Q: The target is the transcription regulator PadR C-terminal domain-containing protein from Halomonas: MFAKFFAWERWPEQARREELTAFREQLKERLTTYAAIEREWFSDPQALTPAQRAPWHTLRLGQRLTETWVEWVEEVMEED

The starting nanobody, numbered sequentially along its chain, is: QVQLVESGGGLVQAGGSLRLSCAASGSIVKLNQMGWYRQAPGKQRDFLAVIYSVGATNYADSVKGRFTISRDNAKNTAYLQMNSLKVEDTAVYYCAARTLRQPGWAYWGQGTQVTVSS

Modelled complex:
């Protein structure tokens, strides 16, 4: 993704939009999966076992990163 | 610091539709997730749907295809469109919300009654 972006102005506009759209939908599907995992395995964060803590923090980091990526893709698409 | 107020509940015949709204007020922070739960008498509160601020969603299997969650970020409002309602959908429906920094659902509405008659 990042390497492609450095040459962004050389891409046809339609190819740029197709790539960003596909990435956004992949990221949104990731968020859907993260929500399902959180509900299944971490439904009560006040009562997490010691074995659950590191995986839970990893999941929450993934959610934060993935939301930020969706916001970035949408911002770039609006500039086009 | 954030108050959630549900509206749109009521009595509806089986097969009918109803749209619930959840308006968040007093919030100056981004509510990264908003969701809907329901609780029938004598039962635990059941998850129905969640929506991220960026529009990604997840649904409980029991309502997938019949219920649709949406949100309007400018209004800090989430919606639950409920179609093909069944008598077993009768419950109090609760809205919930949180930021990414909050480990669980930090804010809950008072609930709105939905009654589906046959």
């Amino acid at each position: 993704m990042f390497a492609k972006f450095f040459a962004w102005e050389r891409w046809p506009e339609q190819a740029r939009r197709e790539e960003l759209t596909a990435f956004r939908e992949q990221l949104k599907e990731r968020l859907t999966t993260y929500a399902a995992i959180e509900r299944e395995w971490f439904s009560d964060p006040q009562a997490l076992t010691p074995a659950q803590r590191a995986p839970w923090h990893t999941l929450r980091l993934g959610q934060r990163l993935t939301e930020t990526w969706v916001e970035w893709v949408e911002e770039v698409m609006e500039e086009d | 610091q954030v108050q959630l107020v549900e509206s749109g509940g009521g009595l509806v015949q089986a097969g009918g539709s109803l749209r619930l709204s959840c308006a968040a007020s007093g919030s100056i922070v981004k509510l990264n997730q908003m969701g809907w739960y329901r609780q029938a008498p004598g039962k635990q509160r059941d998850f129905l749907a969640v929506i991220y601020s960026v529009g990604a969603t997840n649904y409980a299997d029991s309502v997938k295809g019949r219920f649709t969650i949406s949100r309007d970020n400018a209004k800090n409002t989430a919606y639950l469109q409920m179609n093909s309602l069944k008598v077993e959908d009768t419950a109090v429906y609760y809205c919930a919300a949180r930021t990414l920094r909050q480990p669980g659902w930090a804010y809950w509405g008072q609930g709105t009654q939905v009654t589906v008659s046959s």

A: All structures and binding effects here are computed predictions, not measurements.

Q: The binder's Tyr52, in CDR2, rests against the target's Leu31, Ala35 and Glu67, and hydrogen-bonds to Gln63 and the Leu31 backbone. What does Tyr52Leu do?

A: Predicted binding is weaker, so the starting design remains the baseline. Leucine touches only target Leu31, and binder Thr57 loses its backbone hydrogen bond to target Thr32. Leucine probably lacks the ring's reach, and it has no hydroxyl for hydrogen bonding.

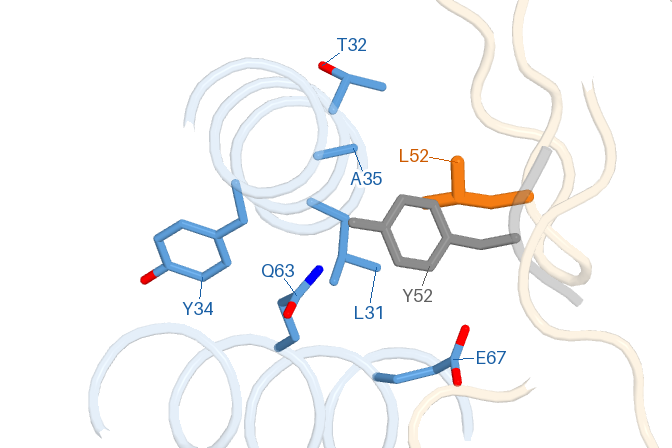
Tyr52Leu near target Leu31, Ala35, Gln63 and Glu67, with the old side chain gray, the new one orange and target residues blue. Each close-up shows one of several predicted models, with close polar atoms joined by dashes; the discussion ignores those that don't recur across predictions.

Q: Pro103, in the binder's CDR3, lies against target Pro45 and Trp56. What about Pro103Leu?

A: It is predicted to be neutral and is not kept. Leucine leaves target Pro45 but contacts Trp56, His57 and Arg60, apparently trading one nonpolar fit for a comparable one.

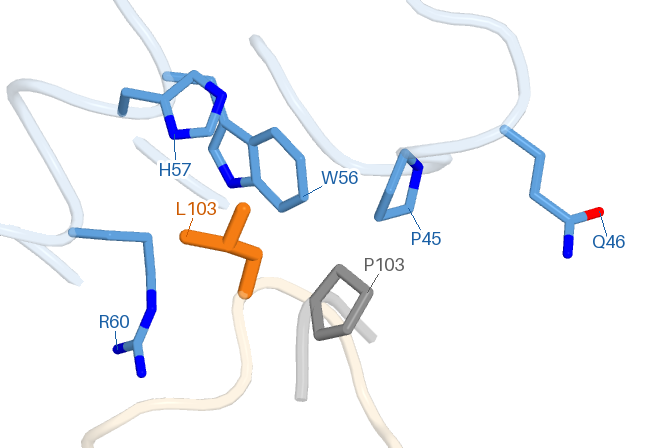
Pro103Leu with target Pro45, Trp56, His57 and Arg60.

Q: Arg98, also in CDR3, forms a salt bridge with target Glu38 while sitting near the like-charged Arg60. How does Arg98Lys fare?

A: Predicted binding is about the same, and the baseline stands. Lysine preserves the salt bridge, which suggests that either positive side chain can serve.

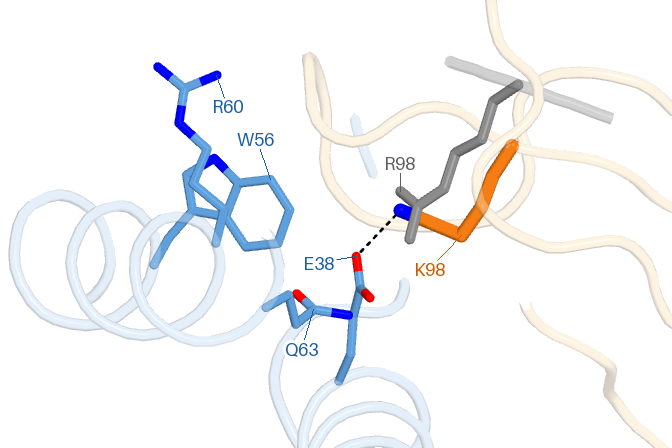
Arg98Lys with target Glu38 and Arg60.

Q: In CDR2, Asn58 touches target Ala35 and Ala36 and hydrogen-bonds to Arg39. What happens with Asn58Asp?

A: The mutation is predicted to be beneficial, and this mutant becomes the baseline. Aspartate contacts target Thr32 and forms a salt bridge with Arg39. The likely gain is a complementary charge with almost no change in size.

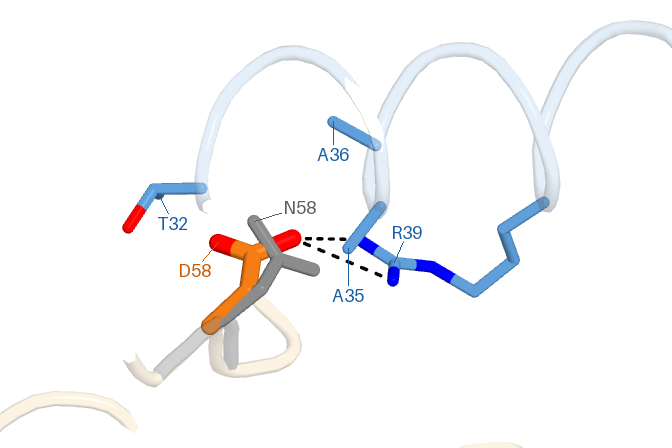
Asn58Asp with target Thr32, Ala35, Ala36 and Arg39.

Q: Gly104, in CDR3, only grazes target Pro45. What is the effect of Gly104Glu?

A: Predicted binding is weaker, so glycine stays. Glutamate merely brushes target Trp56, and binder Asp58 shifts from target Thr32 to Ala35. The contacts offer no clear explanation, though the loop may need glycine's backbone freedom.

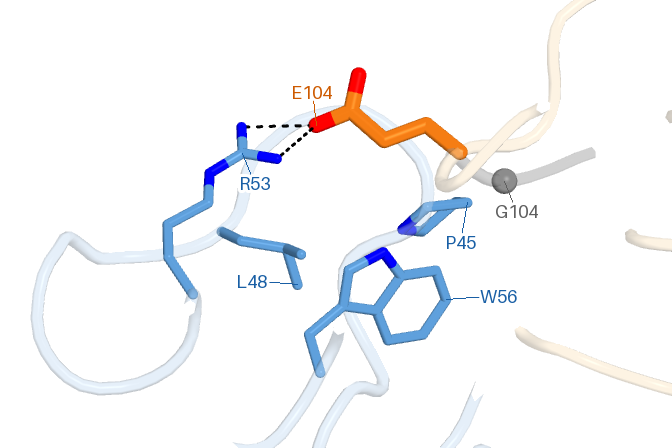
Gly104Glu with target Pro45 and Trp56.

Q: The binder's Asp58 touches target Thr32 and pairs with Arg39. What does Asp58Arg do?

A: It is predicted to be very harmful and is dropped. No reliable bound arrangement emerges, so new contacts cannot be described. A long, positive side chain facing target Arg39 would presumably replace attraction with repulsion.

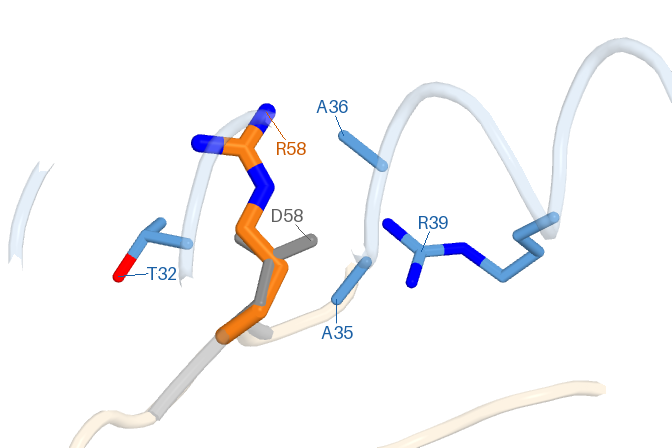
Asp58Arg laid onto the earlier design's pose, with target Thr32, Ala35, Ala36 and Arg39.

Q: Val54, in CDR2, nestles against target Glu67, Val70 and Glu71. How about Val54Tyr?

A: Predicted binding is far weaker, and valine is retained. The mutant has no convincing placement on the target. An aromatic ring may be too bulky for this spot against the helix.

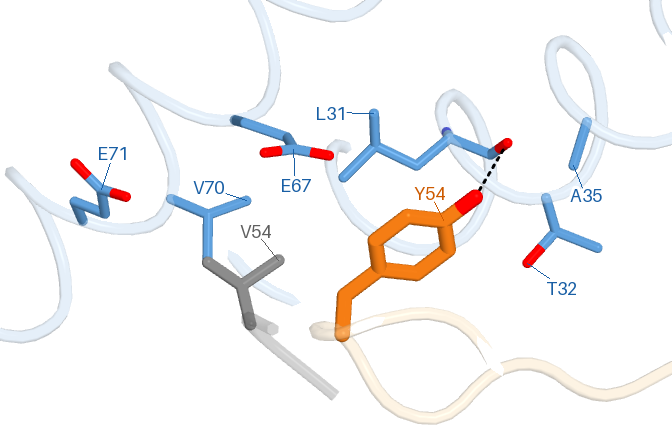
Val54Tyr with target Glu67, Val70 and Glu71.

Q: Back at the binder's Gly104, with its faint contact to target Pro45, what does Gly104Arg give?

A: The prediction is that it is deleterious, leaving the baseline as it is. Arginine does reach target Pro45 and Gln46, while binder Asp58 again moves off target Thr32. Since both charges do worse, losing glycine's small size or flexibility is a plausible shared cause.

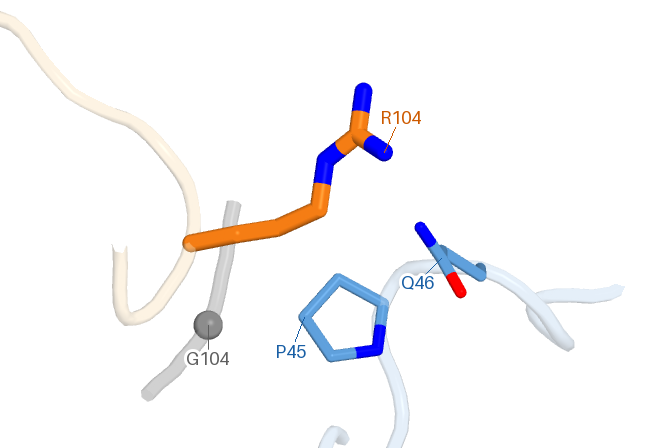
Gly104Arg with target Pro45 and Gln46.

Q: Val54Ile adds one carbon to the binder side chain that meets target Glu67, Val70 and Glu71. What follows?

A: Predicted binding is much weaker, so the mutation is discarded. Isoleucine keeps target Val70 but exchanges the glutamates for Arg24 and Lys28. Binder Tyr52 and Thr57 lose their hydrogen bonds to target Leu31 and Thr32, respectively. Even a little extra bulk seems to displace CDR2, consistent with the tyrosine result.

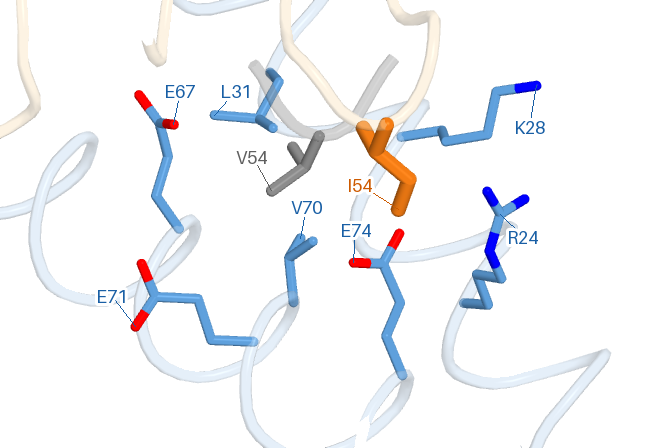
Val54Ile with target Arg24, Lys28, Glu67, Val70 and Glu71.

Q: Ala56, in the same loop, sits against target Lys28 and Leu31. What about Ala56Gln?

A: This is predicted to be strongly deleterious and is not carried forward. The modelled complex is too uncertain to show contacts. A methyl group probably fits against this helix where a longer, polar side chain cannot.

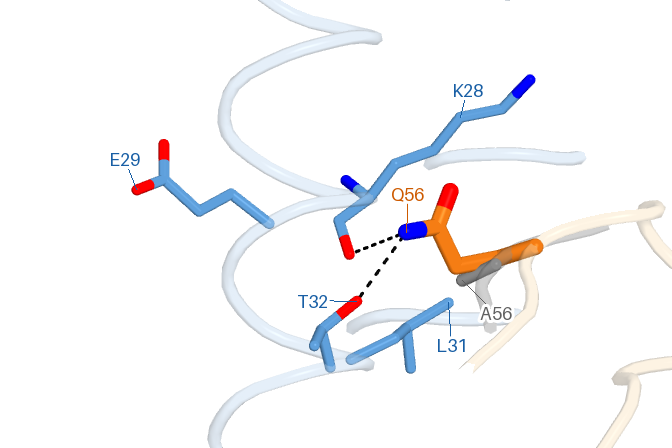
Ala56Gln with target Lys28, Glu29, Leu31 and Thr32.

Q: The binder's Thr57 hydrogen-bonds through its backbone to target Thr32. How does Thr57Gln compare?

A: It is predicted to be harmless but no help, so threonine stays. Glutamine makes the same bond, likely because a main-chain contact depends little on this side-chain swap.

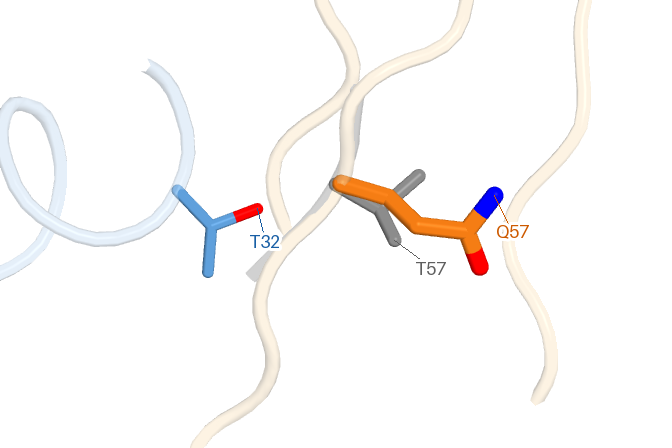
Thr57Gln with target Thr32.

Q: Tyr59, at the end of CDR2, makes only glancing contact with target Arg39. What does Tyr59Ser do?

A: Predicted binding is essentially unchanged, as is the baseline. Serine has no lasting contact with the target, suggesting that the ring contributes little to the interface.

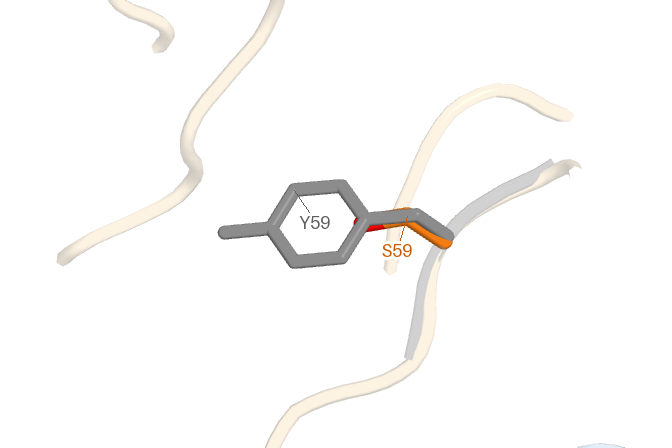
Tyr59Ser, with no target residue close enough to be drawn.

Q: In the baseline, Gln102 of CDR3 just brushes target Arg60. What happens with Gln102Asp?

A: Predicted binding is stronger, making this mutant the new baseline, with Asp58 retained. Asp102 forms a backbone hydrogen bond to target Arg60, while binder Leu100 loses contact with target Gln63. No salt bridge appears, but a negative charge may suit the surroundings of Arg60.

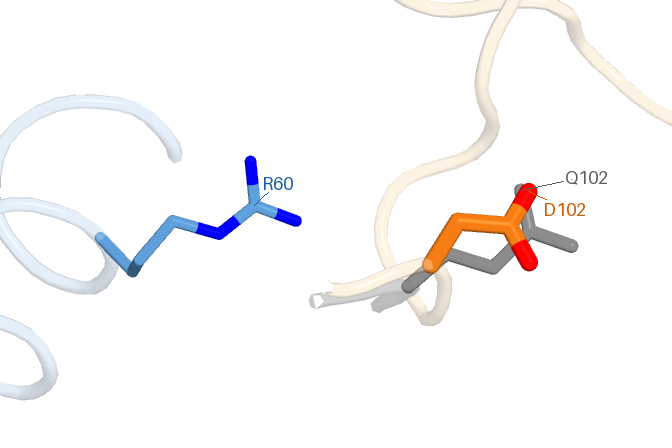
Gln102Asp with target Arg60.

Q: The binder's Arg98 still pairs with target Glu38, close to Arg60. What is the result of Arg98Pro?

A: Predicted binding is far weaker, so arginine remains. No dependable pose is found. Unlike lysine, proline cannot supply the salt bridge, and its rigid ring may also distort CDR3.

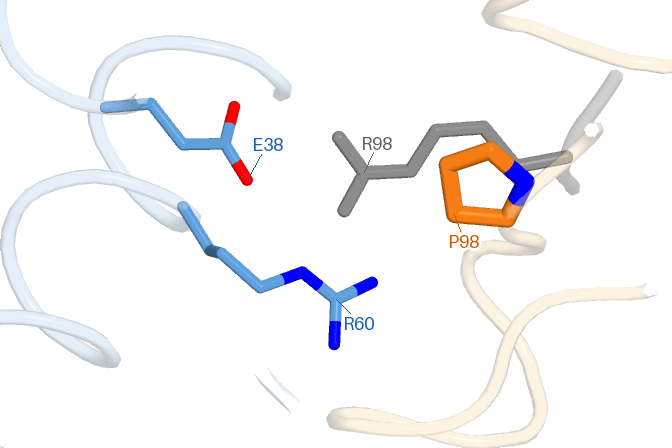
Arg98Pro with target Glu38 and Arg60.

Q: The binder's Tyr52 now hydrogen-bonds to target Gln63 and the backbones of Leu31 and Ala35, and lies against Leu31, Ala35 and Glu67. What about Tyr52Asn?

A: It is predicted to be very harmful and is set aside. How this mutant would sit on the target is unresolved. Asparagine can hydrogen-bond but is short, so together with leucine it suggests that the site needs tyrosine's length and broad ring.

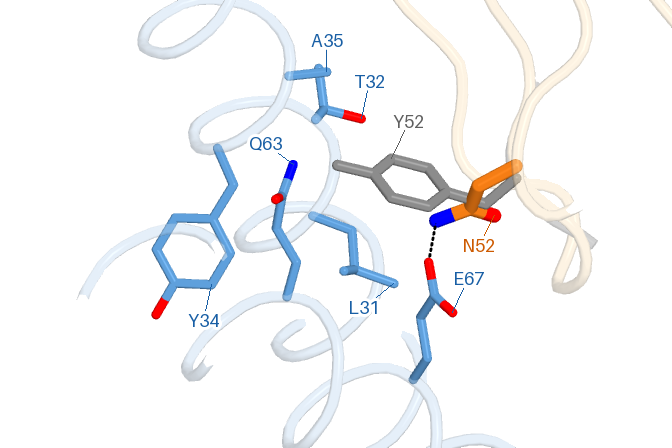
Tyr52Asn with target Leu31, Ala35, Gln63 and Glu67.

Q: And Asp58Pro, at the binder residue that touches target Thr32 and forms the salt bridge with Arg39?

A: Predicted binding is much weaker, and aspartate stays. Proline contacts target Thr32 and Ala35, but the salt bridge disappears, as do the hydrogen bonds from binder Tyr52 to target Ala35 and binder Thr57 to target Thr32. Lost charge and a constrained backbone probably both contribute.

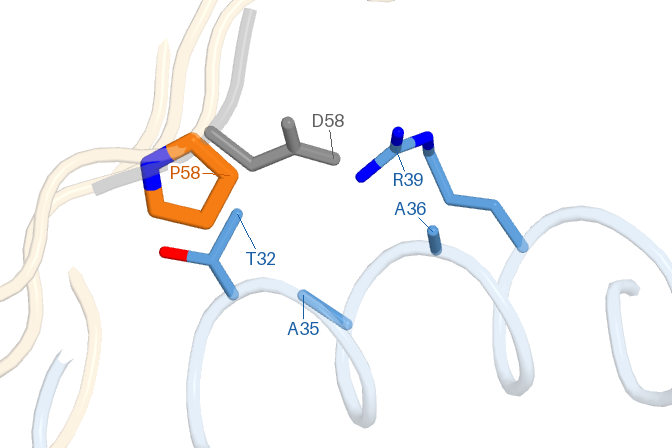
Asp58Pro with target Thr32, Ala35, Ala36 and Arg39.

Q: Which design comes out best overall?

A: The one carrying Asn58Asp and Gln102Asp. Its predicted binding is much stronger than the starting design's, with moderate confidence in the modelled interface.

Its sequence is: QVQLVESGGGLVQAGGSLRLSCAASGSIVKLNQMGWYRQAPGKQRDFLAVIYSVGATDYADSVKGRFTISRDNAKNTAYLQMNSLKVEDTAVYYCAARTLRDPGWAYWGQGTQVTVSS

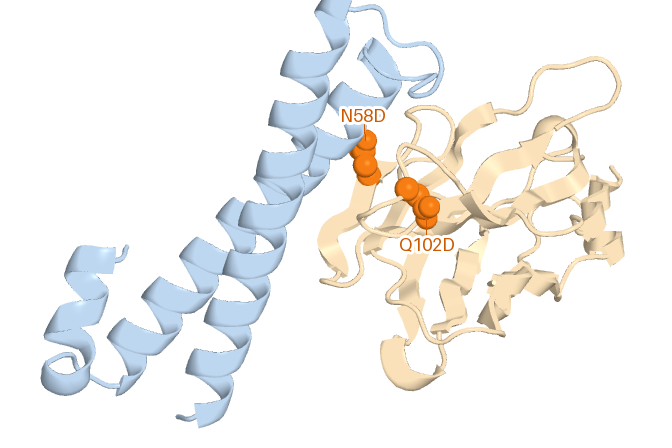
The whole final complex, with the target pale blue, the binder pale orange and side chains that differ from the start as orange spheres.

Q: What does this target want from a binder?

A: The predictions favor a closely fitting CDR2 against the target's helices. That means tyrosine at binder position 52 for packing and hydrogen bonds, and small nonpolar residues at 54 and 56, valine and alanine, against target Val70 and Leu31.

They also favor matched charges: aspartate at binder 58 facing target Arg39, aspartate at 102 near target Arg60, and arginine or lysine at 98 facing target Glu38. Binder Lys30, Asn32, Phe47 and Leu100 make modelled contacts too, but their importance is untested. Positions 57, 59 and 103 each tolerate the one substitution tried.

The predictions argue against shrinking the binder's Tyr52, enlarging Val54 or Ala56, placing a positive charge at 58, putting proline at 58 or 98, and replacing Gly104 with a long, charged side chain.